# Nanobody variants against a Bacillales thioesterase domain-containing protein

Target, a thioesterase domain-containing protein from Bacillales: MFIKQALDEFLGFEYTRLNETQVQLRLPVQDLFVNSAGVIHGGVISSLADVAMSNLIPATGNGIQQALTVDLNVSFLKAATGEYLIAHAKIEKQGRTLIHTECEIFNDKEELVAKSRAILFRKV

Starting binder, a nanobody (VHH): QLQLVESGGGLVQAGGSMRLSCAASGSILGYYMGWHRQAPGKQRELVAAILIRYTDYDDSVKGRFTISRDNTKNTVYLQMNSLKVEDTAVYYCARLDFSTTRASYWGQGTQVTVSS

Modelled complex:
Amino acid sequence: MFIKQALDEFLGFEYTRLNETQVQLRLPVQDLFVNSAGVIHGGVISSLADVAMSNLIPATGNGIQQALTVDLNVSFLKAATGEYLIAHAKIEKQGRTLIHTECEIFNDKEELVAKSRAILFRKV
Amino acid sequence: QLQLVESGGGLVQAGGSMRLSCAASGSILGYYMGWHRQAPGKQRELVAAILIRYTDYDDSVKGRFTISRDNTKNTVYLQMNSLKVEDTAVYYCARLDFSTTRASYWGQGTQVTVSS
């Protein structure tokens, strides 16, 4: 089950779970995501990374997230352009309380445009 | 309309190897591409899928089949090793919907026959 929340629905993410430790998202690029320099906003890319890694922990049946992001780092490696972005997120290390995650983000030419890592905190 | 054309099928002895190719008439970048197979009297089933460098396989073919792609040639491959009689089927190349993994476009198929 994927997390259901209004911002994510507004941004228009598409979701696929590959297995217990890997998730992919696709973000079709809307005009409002593109800044004055013609590249996709870093904040939109950061939201894609955060949502991709957050969905590594399945939501409840009602779409409620079961872990919270407590650290998010995004490295922007290349100016992001194109019709869509694809994020691949995976669990790197899963402890009792903290989950270490990473994400790679590609453009529609399959070029790596960003890398990210996050630490998630399990809700009790 | 995207057209997908498979080639490389044929007759092979059990334990042998074969490589299938799927030429696409348009770009396959950023799309899930898959190989499905349909054995006589059975439903068409996904056996391998690829997006960028990330792959997934049906358990029945893991370790024996490898999906790959050459983006400069708009071509998807299926390398099939250690073939079994049970692998006999028509193999179809497909472009898959990202969220549902259902095929949006199909090739015409290529027959693979594995003899004992």

The nanobody sits against a set of target β-strands and an adjoining loop. On the target, the strands present hydrophobic Ile86 and Phe106 among polar residues such as Gln24, His88 and Glu104, and the loop carries Asp108, Lys109 and Glu110. Numbering is sequential along each chain and follows no antibody scheme.

Nothing here has been assayed; all structures and effects on binding are a model's predictions. Each round edits the best design so far and is compared with it.

## Round 1: Tyr54→Thr

Binder Tyr54, in CDR2, lies against target His88 and Phe106 and hydrogen-bonds to Glu104. With threonine in its place, predicted binding is far weaker. The variant cannot be placed reliably on the target, but threonine is probably too short to cover the ring's surface or reach the glutamate. Tyrosine stays.

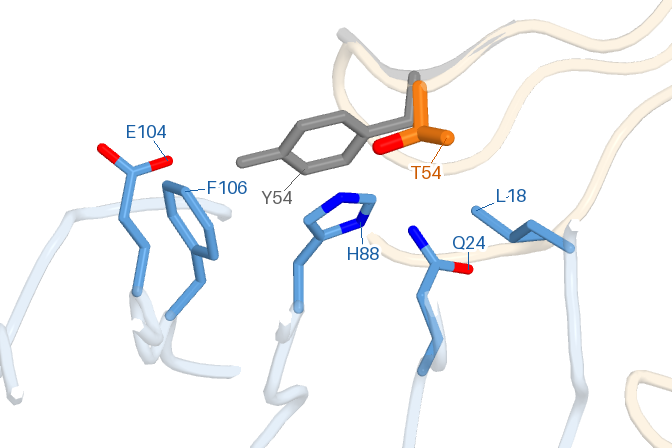
Tyr54→Thr, overlaid on the earlier pose near target His88, Glu104 and Phe106, with the old side chain gray, the new one orange and target residues blue. The close-ups each come from a single predicted structure, whose polar contacts are dashed; some don't hold up in repeat predictions, and the text doesn't count them.

## Round 2: Leu51→Val/Tyr54→Leu

Both edits fall in CDR2, where Leu51 touches target Gln24 and Ile86, and Tyr54 meets target His88, Glu104 and Phe106. Predicted affinity falls sharply, and the pair is dropped. The new contacts are uncertain. Valine shortens one side chain and leucine removes the other's ring and hydroxyl, so either could be responsible.

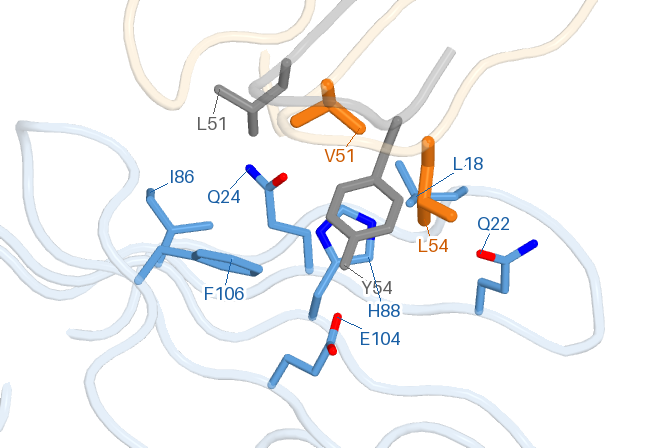
Leu51→Val/Tyr54→Leu with target Gln24, Ile86, His88, Glu104 and Phe106.

## Round 3: Ile52→Phe

Ile52 of CDR2 nestles against target Ile86, Phe106 and Glu110. Phenylalanine here is predicted to destabilize the complex greatly, so isoleucine is retained. No dependable pose emerges. Since both residues are hydrophobic, shape is the likelier cause: a broad, rigid ring may not fit where a compact branched chain does.

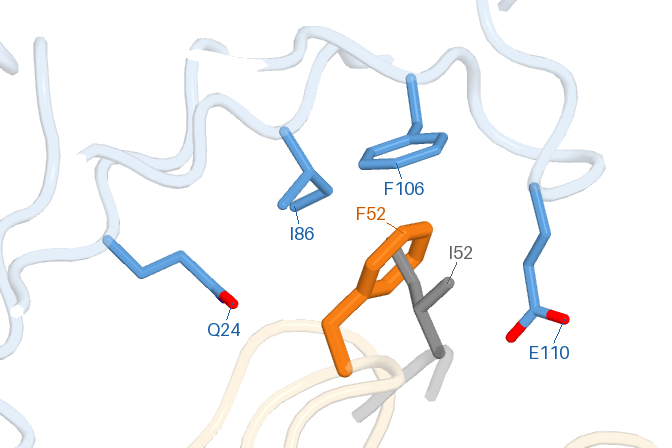
Ile52→Phe beside target Ile86, Phe106 and Glu110.

## Round 4: Leu29→Arg/Phe98→Arg

Leu29 in CDR1 touches target Glu110 and makes a backbone hydrogen bond to Tyr84. Phe98 in CDR3 lies across two target segments, Glu14 to Thr16 and Gln24 to Arg26, with a backbone hydrogen bond to Thr16. Predicted binding is greatly reduced, and neither edit is kept. The bound arrangement is unclear. A flexible cation may be a poor substitute for a ring beside target Arg26, although the two edits cannot be separated.

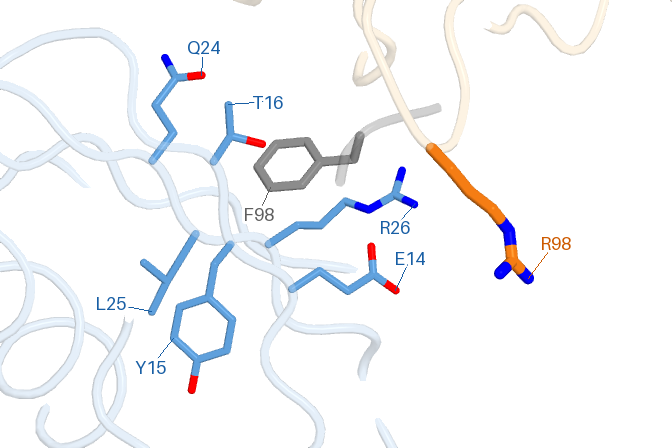
Phe98→Arg, overlaid on the earlier pose, with target Glu14 to Thr16 and Gln24 to Arg26.

## Round 5: Leu51→Glu/Phe98→Ser

Polar residues replace binder Leu51, next to target Gln24 and Ile86, and binder Phe98, which spans the strands bearing target Tyr15 and Leu25. The pair is predicted to impair binding severely and is set aside. There is no trustworthy structure to inspect. Lost nonpolar surface and the cost of burying a carboxylate are both plausible causes.

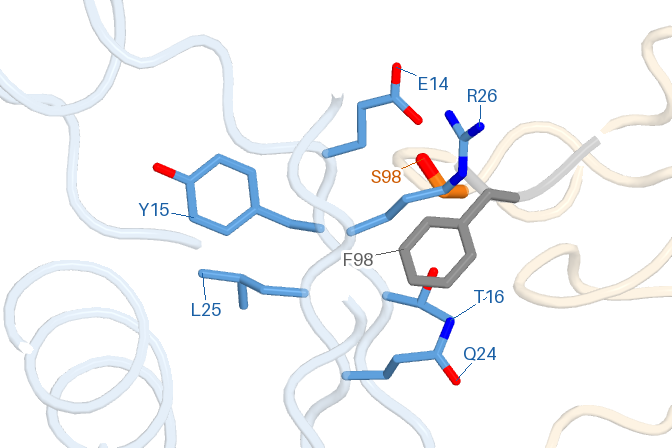
Phe98→Ser with target Glu14 to Thr16 and Gln24 to Arg26.

## Round 6: Ser99→Pro

Ser99 in CDR3 only grazes target Glu14, Tyr15 and Thr16. With proline, predicted affinity falls steeply, and serine stays. The variant has no well-defined pose, and serine's light contacts do not explain the loss. Proline restricts the backbone and removes its amide hydrogen, which may distort the loop that presents binder Phe98.

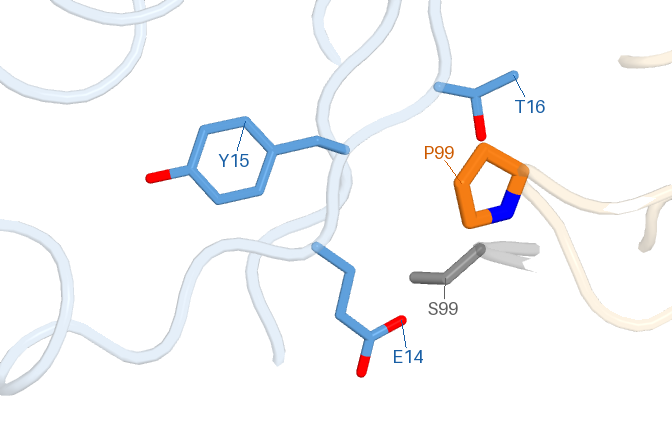
Ser99→Pro, overlaid on the earlier pose, beside target Glu14, Tyr15 and Thr16.

## Round 7: Leu29→Ile/Leu51→Ile

Two binder leucines become their isomer: Leu29, which contacts target Tyr84 and Glu110, and Leu51, which contacts target Gln24 and Ile86. Predicted binding is weaker, and both leucines remain. The new contacts cannot be assigned with confidence. Isoleucine branches closer to the backbone, which could disturb the fit at either position.

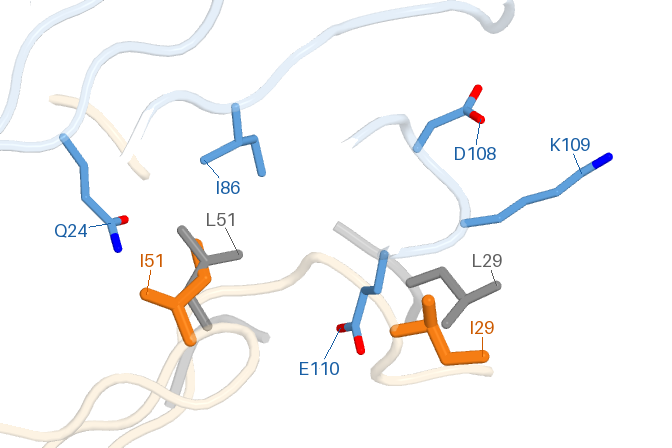
Leu29→Ile/Leu51→Ile with target Gln24, Ile86 and Asp108 to Glu110.

## Round 8: Gly30→Val/Arg53→His

Gly30 in CDR1 hydrogen-bonds through its backbone to target Glu110, while Arg53 in CDR2 forms a salt bridge with target Glu104. Together the edits make predicted binding much weaker, and they are discarded. The pose is unresolved. Valine may crowd a close backbone approach, and histidine, shorter and mostly neutral, may fail to pair with the glutamate.

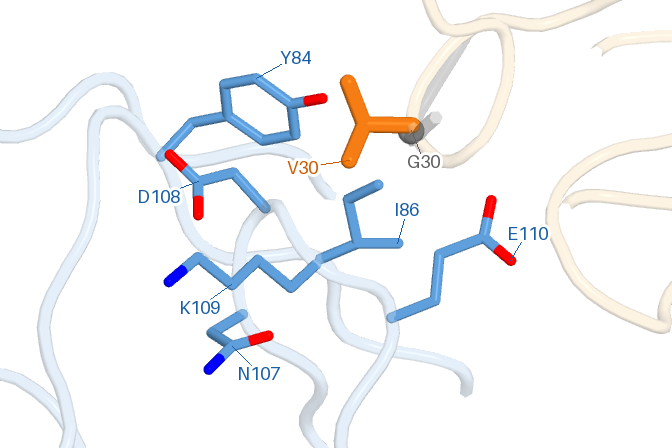
Gly30→Val, overlaid on the earlier pose, near target Tyr84, Ile86 and Asn107 to Glu110.

## Round 9: Thr101→Arg

Thr101 in CDR3 has no persistent contact with the target. With arginine, predicted affinity rises, and the variant becomes the best design so far.

Binder Arg101 hydrogen-bonds to the backbone of target Arg17, probably helped by its greater reach. Binder Tyr32 now touches target Gln24, and binder Ser99 hydrogen-bonds to the backbone of target Tyr15. In exchange, the binder loses the backbone bonds from Gly30 to target Glu110 and from Phe98 to target Thr16, along with its Leu51 contact on target Ile86. The gain may therefore reflect a broader resettling of the interface.

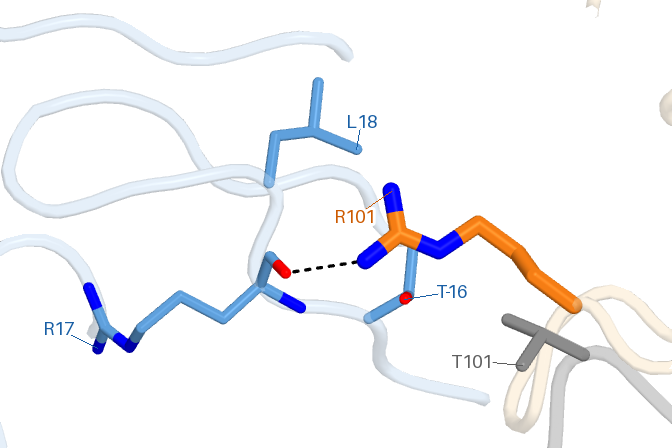
Thr101→Arg beside target Thr16, Arg17 and Leu18.

## Round 10: Asp56→Ser

Asp56 in CDR2 has no regular partner on the target. Serine is predicted to improve binding and is carried forward. It makes no lasting contact either, but binder Gly30 regains its bond to target Glu110 and binder Leu51 returns to target Ile86. The effect appears indirect, perhaps through loop shape or the removal of negative charge from a binder facing several acidic residues.

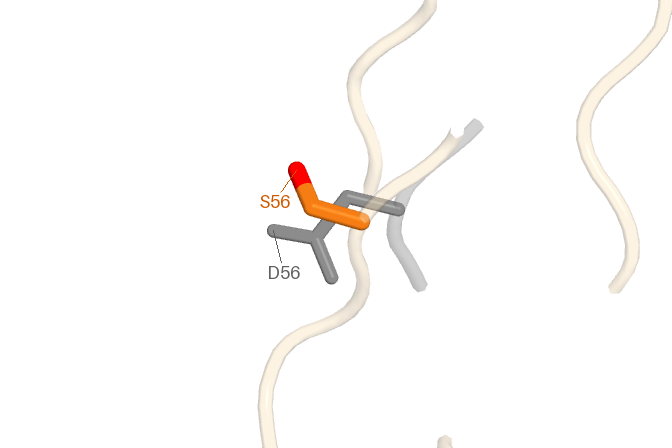
Asp56→Ser, with no target residue close enough to be drawn.

## Round 11: Arg53→Tyr

Binder Arg53 now rests on target Phe106 as well as pairing with Glu104. With tyrosine, predicted binding is essentially unchanged, and the edit is not adopted. The new residue still touches target Phe106 and hydrogen-bonds to Glu104, suggesting that a neutral donor of sufficient reach can stand in for the salt bridge.

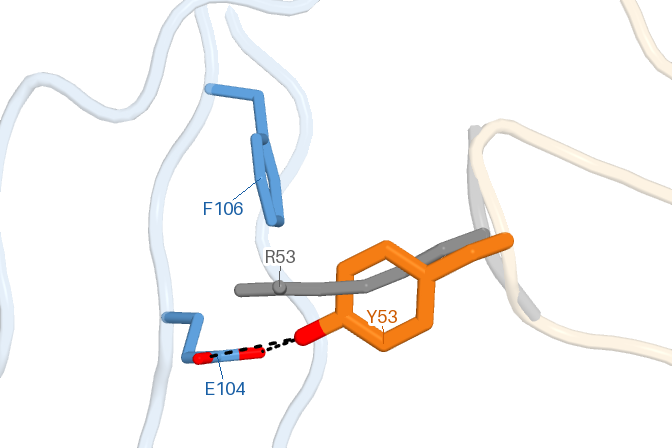
Arg53→Tyr with target Glu104 and Phe106.

## Round 12: Tyr31→Lys/Arg53→Lys

Tyr31 in CDR1 brushes target Arg26 and Tyr84, and binder Arg53 engages target Glu104 and Phe106. The two lysines are predicted to stabilize the complex, and both join the best design so far.

Binder Lys53 keeps the salt bridge but leaves target Phe106, while binder Lys31 only skims target Tyr84. The backbone bond from binder Leu29 to that tyrosine is lost. These contacts do not explain the gain. Added positive charge may suit the acidic site, but neither edit can be credited alone.

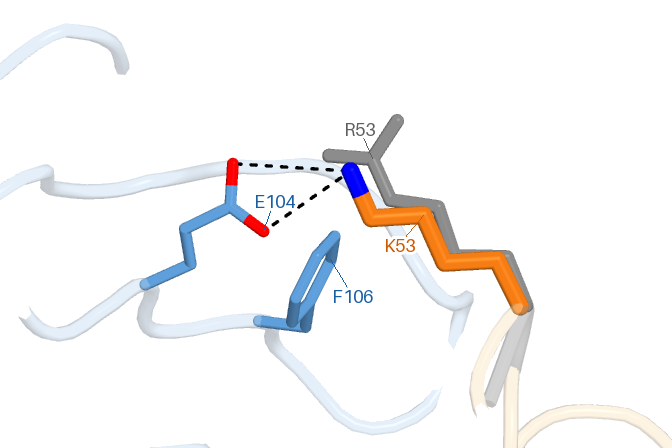
Arg53→Lys with target Glu104 and Phe106.

## Round 13: Tyr54→Thr

The edit from round 1 recurs in the updated binder, where Tyr54 still contacts target His88, Glu104 and Phe106. Predicted binding is again far weaker, and tyrosine is kept.

This time the contacts can be read. Binder Thr54 touches and hydrogen-bonds to target His88 but reaches neither Phe106 nor Glu104. Binder Lys53 settles onto target Phe106, and binder Tyr32 loses its hydrogen bond and packing with target Gln24. The new contacts apparently cannot replace what the ring and its hydroxyl supply.

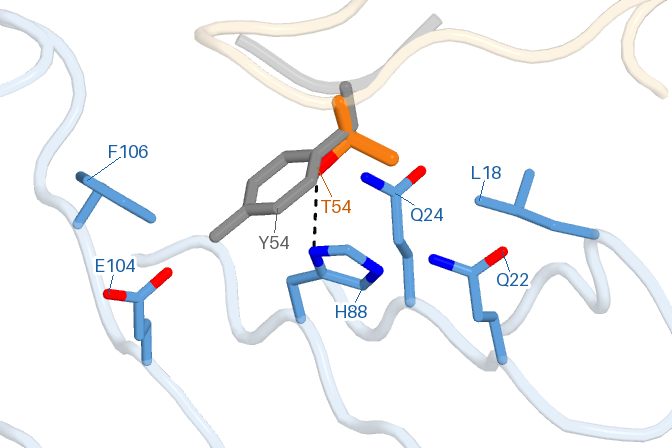
Tyr54→Thr with target Gln24, His88, Glu104 and Phe106.

## Round 14: Lys31→Pro

Binder Lys31 makes only glancing contact with target Tyr84. Proline is predicted to impair binding, so lysine remains. The proline has no stable target contact, and both its neighbors are affected: Gly30 loses a backbone bond to target Tyr84, and Tyr32 no longer rests on target Gln24. This points to a change in the shape of CDR1.

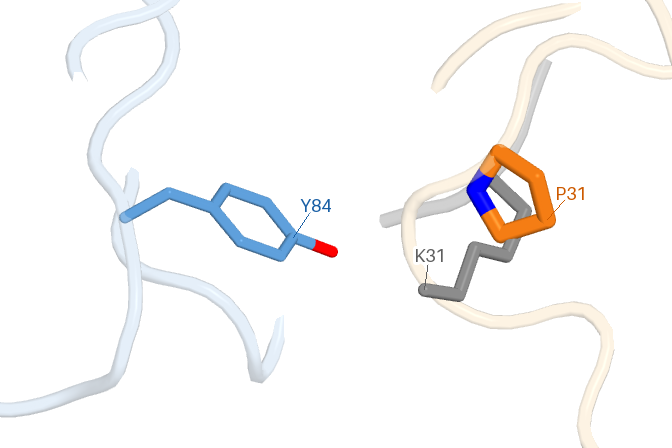
Lys31→Pro near target Tyr84.

## Round 15: Tyr54→Trp/Arg101→Gln

Binder Tyr54 holds its usual place at target His88, Glu104 and Phe106, while binder Arg101 by now only brushes target Thr16, Arg17 and Leu18. Predicted affinity falls, and the pair is not kept.

Binder Trp54 still covers target His88 and Phe106 but lacks the bond to Glu104. Binder Gln101 hydrogen-bonds to target Thr16, and binder Lys53 gains contact with target Phe106. The missing hydroxyl, the lost positive charge or both could account for the decline.

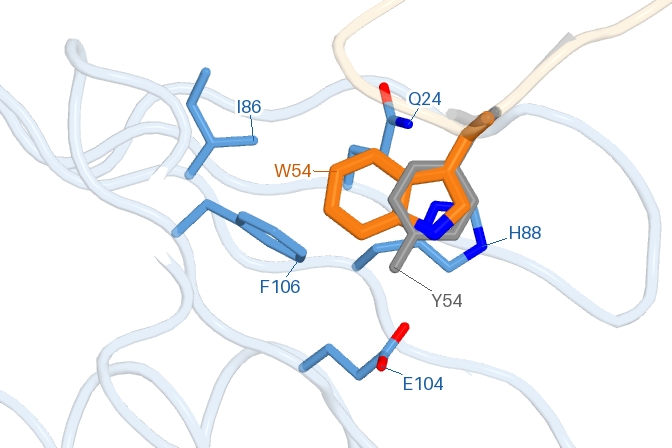
Tyr54→Trp with target His88, Glu104 and Phe106.

## Round 16: Leu29→Tyr

Binder Leu29 leans on target loop residues Lys109 and Glu110. Predicted affinity is about the same with tyrosine, and leucine stays. The ring touches the same residues, suggesting that this position has room for bulk but gains little from it.

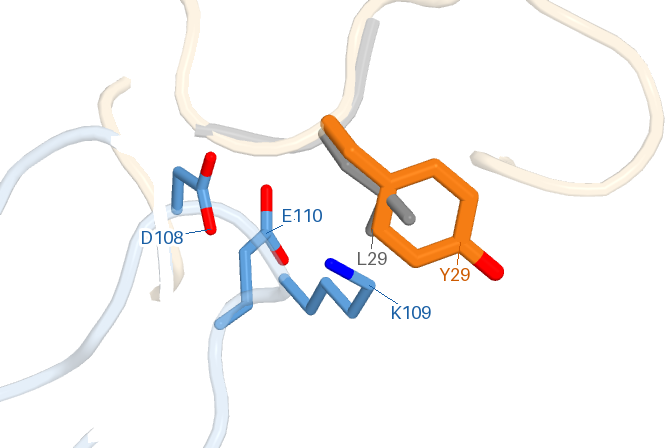
Leu29→Tyr beside target Asp108, Lys109 and Glu110.

## Round 17: Phe98→Gly

Glycine removes the binder side chain that spans target Glu14 to Thr16 and Gln24 to Arg26. Predicted binding is drastically reduced, and phenylalanine is retained. No reliable pose results. This single edit isolates position 98 and suggests that the ring anchors CDR3, although glycine's flexibility may also contribute.

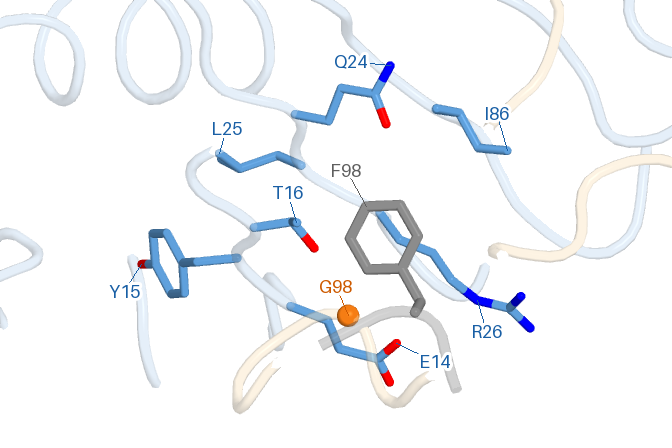
Phe98→Gly with target Glu14 to Thr16, Gln24 to Arg26 and Ile86.

## Tyr31→Lys/Arg53→Lys/Asp56→Ser/Thr101→Arg

The best design of the series comes from round 12 and carries these four edits. Its predicted binding is far stronger than that of the start, and its interface is modelled with confidence.

Final sequence: QLQLVESGGGLVQAGGSMRLSCAASGSILGKYMGWHRQAPGKQRELVAAILIKYTSYDDSVKGRFTISRDNTKNTVYLQMNSLKVEDTAVYYCARLDFSTRRASYWGQGTQVTVSS

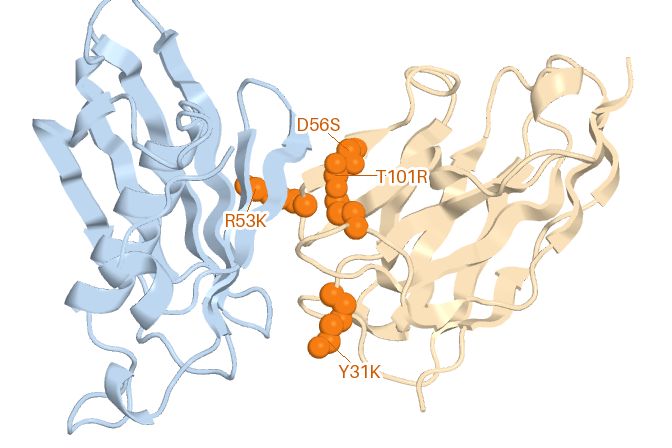
The whole final complex, with the target pale blue, the binder pale orange and the side chains that differ from the start as orange spheres.

## What this target wants from a binder

The predictions favor a binder built around Phe98, Tyr54 and Ile52. Position 98 suits an aromatic ring lying across the strands that bear target Tyr15 and Leu25. Position 54 suits tyrosine, which covers target His88 and Phe106 while hydrogen-bonding to Glu104. Position 52 suits a compact hydrophobic side chain against target Ile86 and Phe106.

Polar contacts surround this core. At binder position 53, lysine, arginine and tyrosine can each engage target Glu104. Target Glu110 is held by the binder's Gly30 backbone and framework residues Arg69 and Asn71, and target Gln24 by binder Tyr32, although those last three binder positions are never varied. The predictions also favor arginine over threonine at binder position 101 and serine over aspartate at 56. Every predicted gain makes the binder more positive, though charge is not established as the cause.

The predictions argue against shrinking binder residues 54 or 98, placing phenylalanine at 52, or putting proline at 31 or 99. Binder Gly30 and Leu51 are prudent to keep, although they change only in paired edits, while position 29 accepts leucine or tyrosine about equally.